# Fitting a minibinder to a DUF4864 domain

The starting design is an 87-residue minibinder that rests its first helix and fifth strand against a DUF4864 domain-containing protein. None of these binders has been made or tested; structures and binding effects alike are computed.

Target sequence: MPRRHSHFCSRFLAPLLAALALGGALHSAQADTLKTEAEVRALADKVMAEAGAGRTDDAYGLLSPYSLVDIRALENARTQARSSRMAIEALVGNSVGYEFIRSEKVGQSLLKLTYIEKTERQAIPWMFIFYKAPTGWAVSTFSNGADVDALFDH

Starting binder: DDDDDDDDEREERKEKLPSFFKKVDQIIYGGEEEVDDDDDDDLKYEARRSADGKLTAYATVDGKEYELTVSMNGNRIIGVQLRVLQA

Computed backbone of the complex, before any changes:
Amino acid sequence: MPRRHSHFCSRFLAPLLAALALGGALHSAQADTLKTEAEVRALADKVMAEAGAGRTDDAYGLLSPYSLVDIRALENARTQARSSRMAIEALVGNSVGYEFIRSEKVGQSLLKLTYIEKTERQAIPWMFIFYKAPTGWAVSTFSNGADVDALFDH
Amino acid sequence: DDDDDDDDEREERKEKLPSFFKKVDQIIYGGEEEVDDDDDDDLKYEARRSADGKLTAYATVDGKEYELTVSMNGNRIIGVQLRVLQA
Repeated sequence: MPRRHSHFCSRFLAPLLAALALGGALHSAQADTLKTEAEVRALADKVMAEAGAGRTDDAYGLLSPYSLVDIRALENARTQARSSRMAIEALVGNSVGYEFIRSEKVGQSLLKLTYIEKTERQAIPWMFIFYKAPTGWAVSTFSNGADVDALFDH
Repeated sequence: DDDDDDDDEREERKEKLPSFFKKVDQIIYGGEEEVDDDDDDDLKYEARRSADGKLTAYATVDGKEYELTVSMNGNRIIGVQLRVLQA
């Protein structure tokens, strides 16, 4: 079987494996979407409720269907969060809740929601950026950690 | 059938890893700056601060080496990562 162009970057020899992740590739390229900003806020509130209850992996699981972030990158973040959980709890204490901090909009298609997770010893910032794709709102970027000082500077 | 050895290893790791984290907690909040202090043969660890505020600590538990990295700004923790260095 001739090789065409050596698959330049063969992370996915793949496609030639053709198994045709036809359905898979299409699903990987799509996220579920939310129709309204109110639904976006409700999703983020549920994610933060899980995080504030100390169920960070469940928080990631709620977010995952709506994420434009590569599914592999999201799963890596979940794995890292699981492996570090005991150390985090020992150093900052257990999660005791969350608080919504602010919503920021740029144009009509970018919405940033900022929260803190409350722990026994400190606040942990969480940030979500949603993008309004043609089919609705999806998560473009999210993060947690970082310094609370940034919350004061925006 | 489940082997008590597996349960014992998980239970021992649960006890020694919290002790490791507690010593790191003391370095962070107690103002200690321990460098490679072997208080006990059962738990060997070392910790180092870098100029950028990162604290890196290592411990060996059940023949596995763990690296705990704590990123800090002053007294605030801004990142925590635990890794197994030997699988």

The binder's F21, I77 and V80 cover a largely hydrophobic stretch of target helix, from M86 to V92. Backbone hydrogen bonds join binder I77 to target Q122 and binder L82 to target S84. Around this core, binder D25 forms a salt bridge with target R121, while binder R76 pairs with target D147 and D149.

Each candidate changes the baseline, meaning the best binder so far.

## Along the target helix

How does L82K rate as a change to binding? Very harmful, the prediction says. The leucine in strand 5 makes a backbone hydrogen bond to target S84, but with lysine the binder has no reliable placement. Since lysine offers the same backbone, its charged side chain is the likely problem.

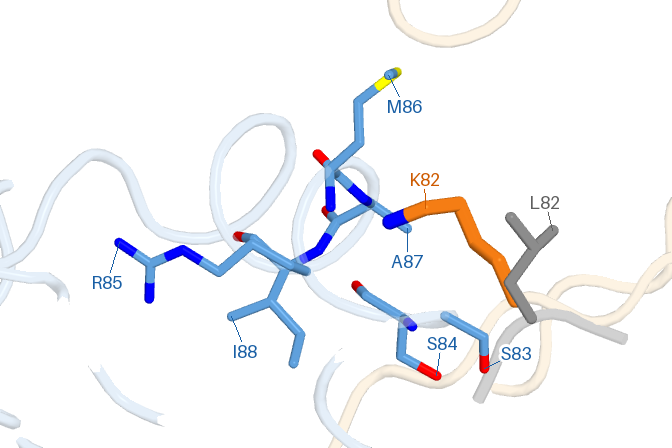
L82K, overlaid on the earlier pose beside target S83 to I88, with the old side chain gray, the new one orange and target residues blue. The close-ups each come from a single predicted structure, whose polar contacts are dashed; some don't hold up in repeat predictions, and the text doesn't count them.

Does the Y29R candidate bind more tightly than the baseline? Yes, it is predicted to. The tyrosine in helix 1 hydrogen-bonds to the backbone of target L91 and leans on target R121. Arginine gives up both contacts and puts like charges close together, while binder D25 gains packing against target L91. These contacts do not readily explain the improvement, but Y29R is kept.

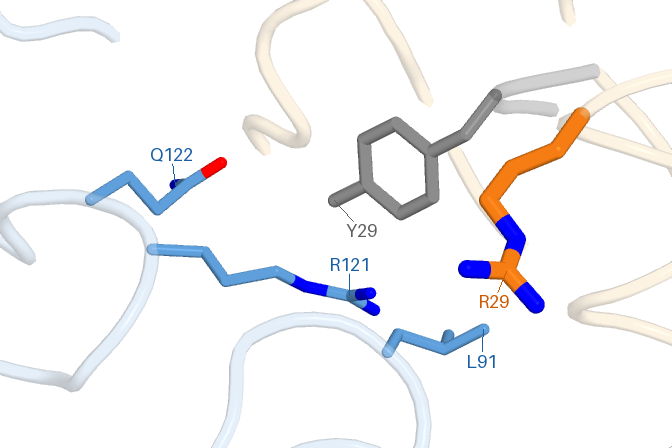
Y29R beside target L91, R121 and Q122.

Is F21Y/I28V/I77L/V80T likely to harm binding? Yes, severely, by prediction. Binder F21, I77 and V80 cover the target helix, and I28 grazes target L91. The candidate finds no convincing fit, perhaps because two new hydroxyl groups intrude on a greasy surface.

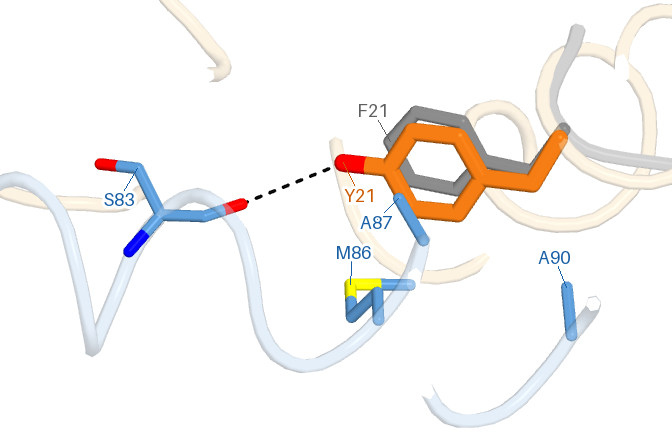
F21Y beside target S83, M86, A87 and A90.

## The acidic patch and strand 5

Does F21Q/V70S/R76L/I77M compromise recognition of the target? Yes, predicted recognition suffers badly. Binder F21 and V70, which lie against the target helix, turn polar, and leucine cannot reproduce R76's salt bridges to target D147 and D149. Any of the changes might account for the uncertain placement that follows.

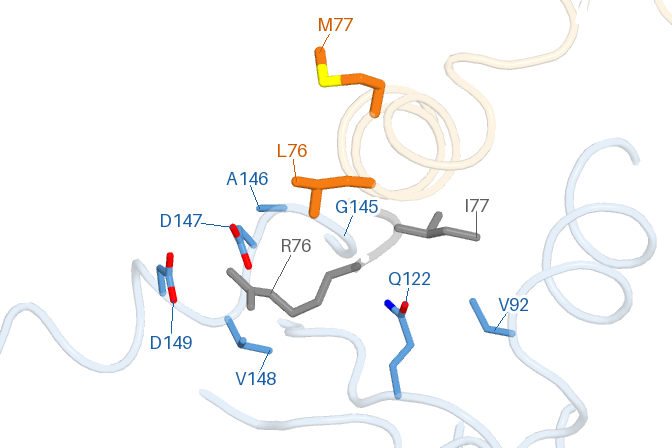
R76L/I77M, overlaid on the earlier pose near target V92, Q122, D147 and D149.

What is the verdict on I78L/Q81I? Beneficial in the prediction, so both changes carry forward. Leucine rests against target D147 just as isoleucine does, and binder position 81 only brushes target Q80 and S84 with either side chain. The contacts leave this gain unexplained.

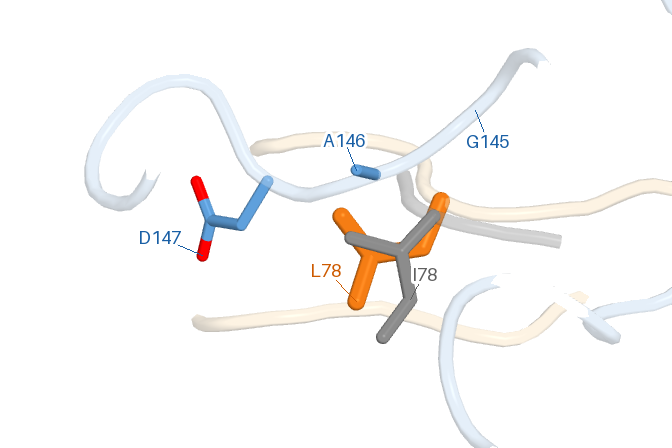
I78L near target G145, A146 and D147, with the old binder overlaid on the new pose.

Is V70I/R76F/I77L/V80F a stronger binder than the baseline? No, it is expected to be far weaker. Both binder valines touch target L91, and R76 pairs with the target's aspartates. No dependable arrangement emerges; crowding in the core and the lost charge are both plausible causes.

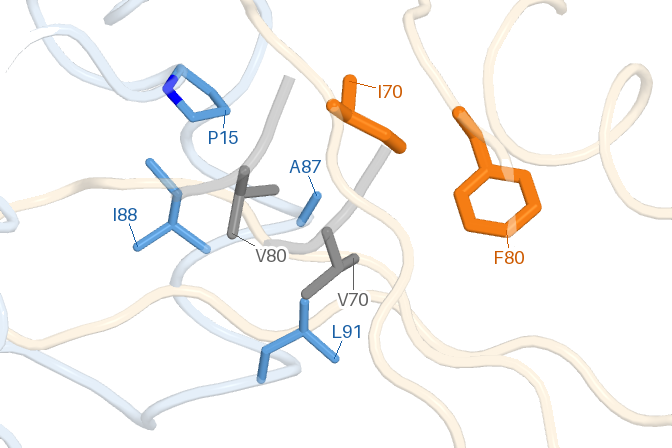
V80F and V70I, overlaid on the earlier pose near target A87, I88 and L91.

## Around the target's R121 loop

How does P18A/D25E/L68Y/L82F rate? Most likely very harmful to modelled binding. In the baseline, binder P18 and L68 skim the target helix, D25 pairs with target R121, and L82 bonds through its backbone to target S84. The candidate cannot be placed with confidence, so there are no new contacts to single out a cause.

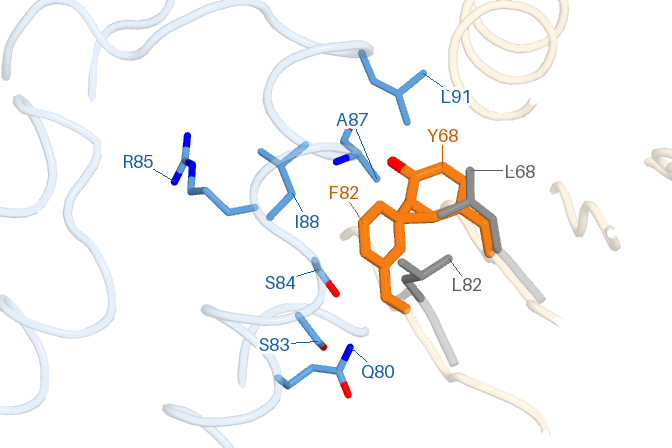
L82F and L68Y, overlaid on the earlier pose near target S83, S84, A87 and L91.

Does D25K/S71W bind more tightly than the baseline? No, less tightly, as computed. Lysine still touches target L91 but replaces the salt bridge to target R121 with a like-charge encounter. Binder position 71 makes no lasting target contact before or after. New backbone hydrogen bonds to target A146 and S83 apparently fail to compensate, and either change could be responsible.

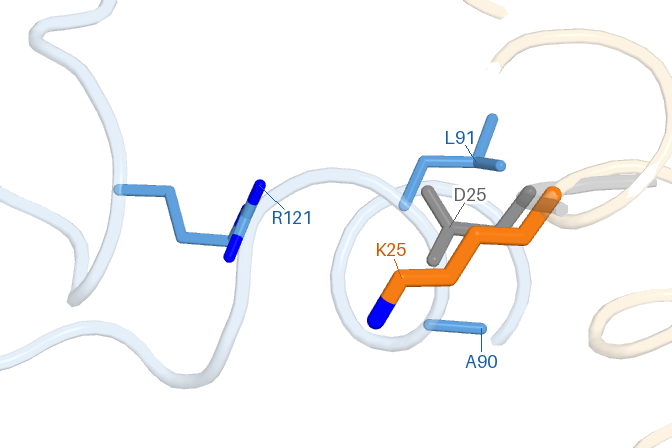
D25K beside target A90, L91 and R121.

Is I77L/I81W likely to be harmful? Yes, the predicted loss is large. Binder I77 sits against target V92 and makes a backbone hydrogen bond to target Q122, whereas I81 hardly reaches the target. The candidate has no clear binding position. Isoleucine's branching near the backbone may support the strand better than leucine does, though the bulky tryptophan could also be at fault.

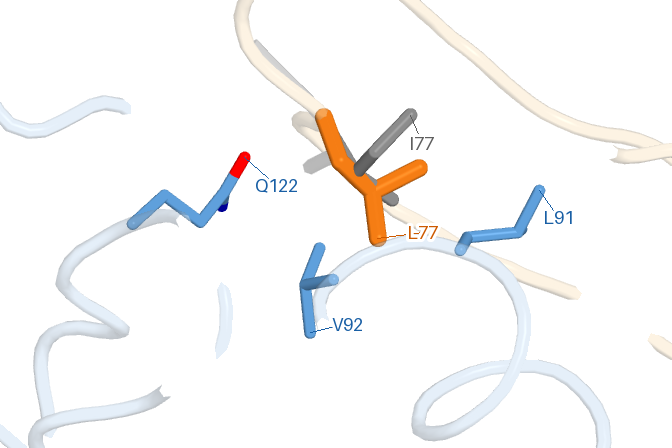
I77L beside target L91, V92 and Q122.

Does P18K/D25R compromise recognition? No, predicted recognition improves, and this becomes the baseline. Lysine packs against target M86, which proline only grazes. Arginine loses the salt bridge but lies along target L91 and R121, and binder R29 is no longer close to that positive charge. The extra packing may outweigh the repulsion; evidently a positive residue at binder position 25 can be tolerated.

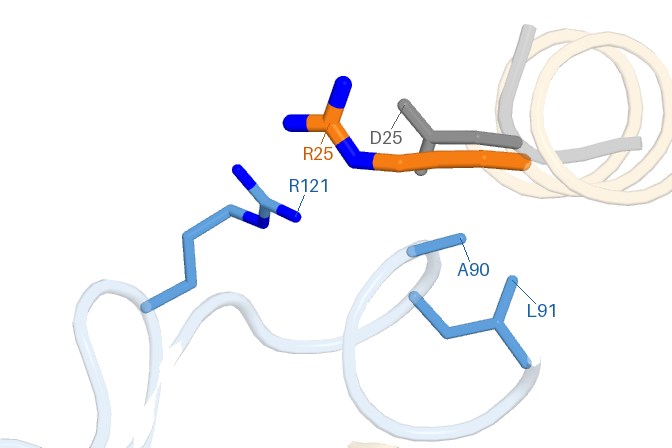
D25R beside target A90, L91 and R121.

## The hydrophobic core

What is the verdict on F21I/R25A/L68I/L78E? Strongly detrimental, by prediction. Binder F21 and R25 both shrink where they cover the target helix, while L68 has little contact to lose. Glutamate also replaces a leucine touching target D147. Lost packing and repulsion between acids could each explain why no trustworthy fit appears.

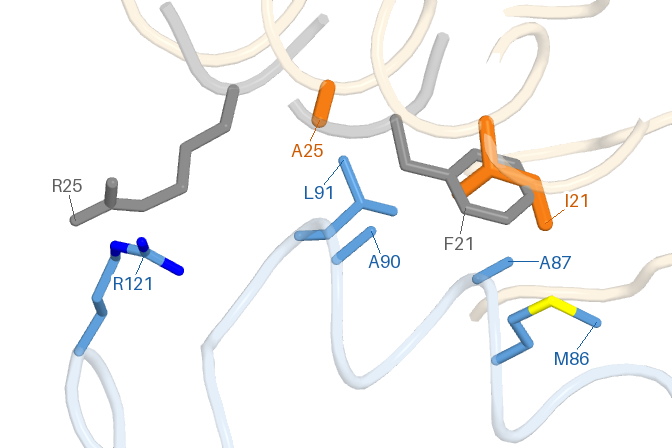
F21I and R25A near target M86, A87, A90, L91 and R121.

Is I77W/V80Y a stronger binder than the baseline? No, it is modelled as much weaker. Binder I77 nestles against target V92 and Q122, and V80 against target A87, I88 and L91. With two large aromatic rings there, the placement becomes uncertain, which suggests that space is limited.

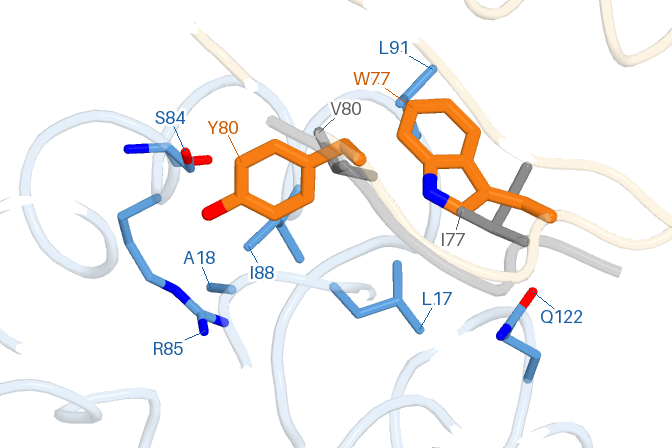
V80Y and I77W, overlaid on the earlier pose near target S84, I88, L91 and Q122.

How does F21Y/V80A rate? Very harmful to predicted binding. Tyrosine keeps phenylalanine's contacts with target M86, A87 and A90. Alanine makes a backbone hydrogen bond to target S84 but loses valine's hydrophobic packing. That points toward V80A, although an effect of the tyrosine's hydroxyl cannot be excluded.

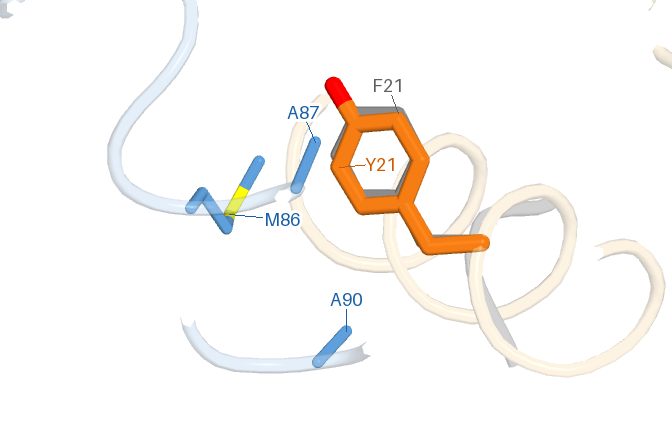
F21Y beside target M86, A87 and A90.

## The rim of the interface

Does N73H/L82Q bind more tightly than the baseline? No, far less tightly, according to the prediction. Binder N73 hydrogen-bonds to target D147, while L82 touches target S83 and makes backbone hydrogen bonds to target Q80 and S84. The candidate has no well-defined fit. As with L82K, losing a hydrophobic side chain may be the cause, though the histidine could contribute.

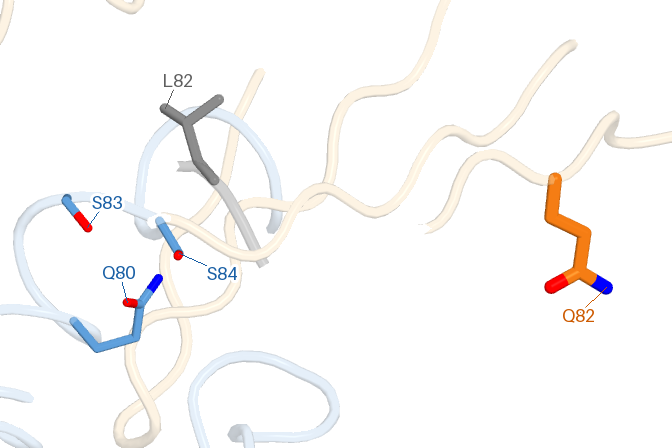
L82Q, overlaid on the earlier pose beside target Q80, S83 and S84.

Is K22L/N73K/I81N/L82F likely to harm binding? No, it is predicted to help, and all four changes are kept. Binder L22 reaches target A90, where lysine has no steady contact. K73 trades a hydrogen bond for salt bridges to target D147 and D149, and binder R76 gains contact with target V148. N81 hydrogen-bonds to target Q80 in place of isoleucine's packing against target P15. F82 lies against target S83 and S84, with backbone hydrogen bonds to both. Each change looks chemically useful, but none is tested alone.

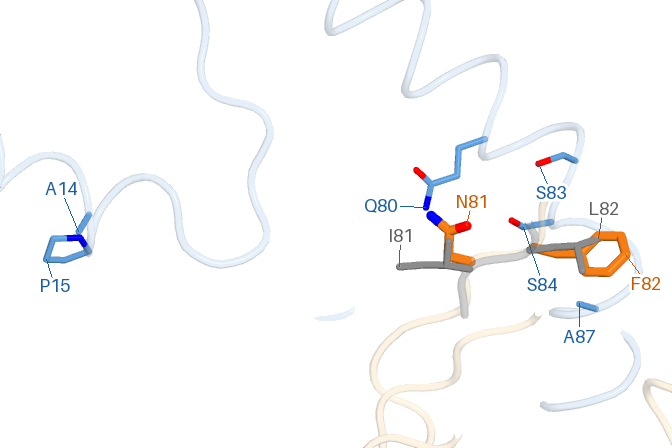
L82F and I81N near target P15, Q80, S83 and S84.

## What this target wants

This last candidate is the best overall, with predicted binding far better than the starting design's. It carries P18K/K22L/D25R/Y29R/N73K/I78L/Q81N/L82F, and its interface is modelled with confidence.

Final binder: DDDDDDDDEREERKEKLKSFFLKVRQIIRGGEEEVDDDDDDDLKYEARRSADGKLTAYATVDGKEYELTVSMKGNRILGVNFRVLQA

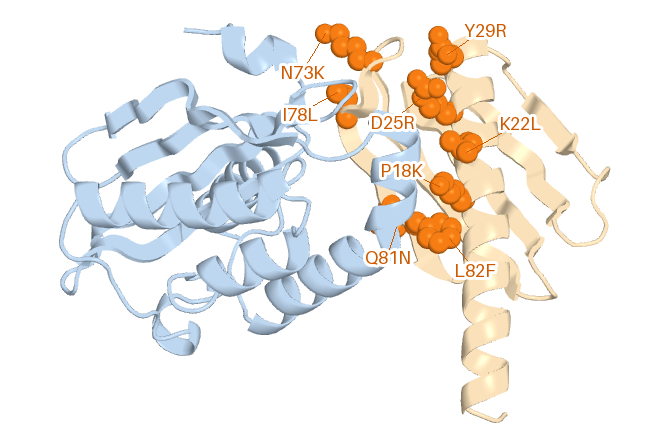
The final complex, with the target pale blue, the binder pale orange and side chains that differ from the start as orange spheres.

The predictions favor a closely fitted hydrophobic core over the target helix: phenylalanine at binder position 21, isoleucine at 77 and valines at 70 and 80. Every candidate that alters these fares far worse, although none is changed in isolation. Backbone hydrogen bonds secure strand 5 at positions 77 and 82, and the latter appears to need a hydrophobic side chain such as leucine or phenylalanine.

Around the core, the predictions favor positive residues at binder positions 73 and 76, facing target D147 and D149. The best design also offers leucine at 22 to target A90, a small hydrogen-bonding residue at 81 to target Q80, and a long side chain at 25 to target L91 and R121. A salt bridge to that arginine appears dispensable.

The changes to avoid, on these predictions, are those that make the core polar, bulkier or smaller, remove the charge of binder R76, put an acid beside target D147, or place a polar side chain at binder position 82.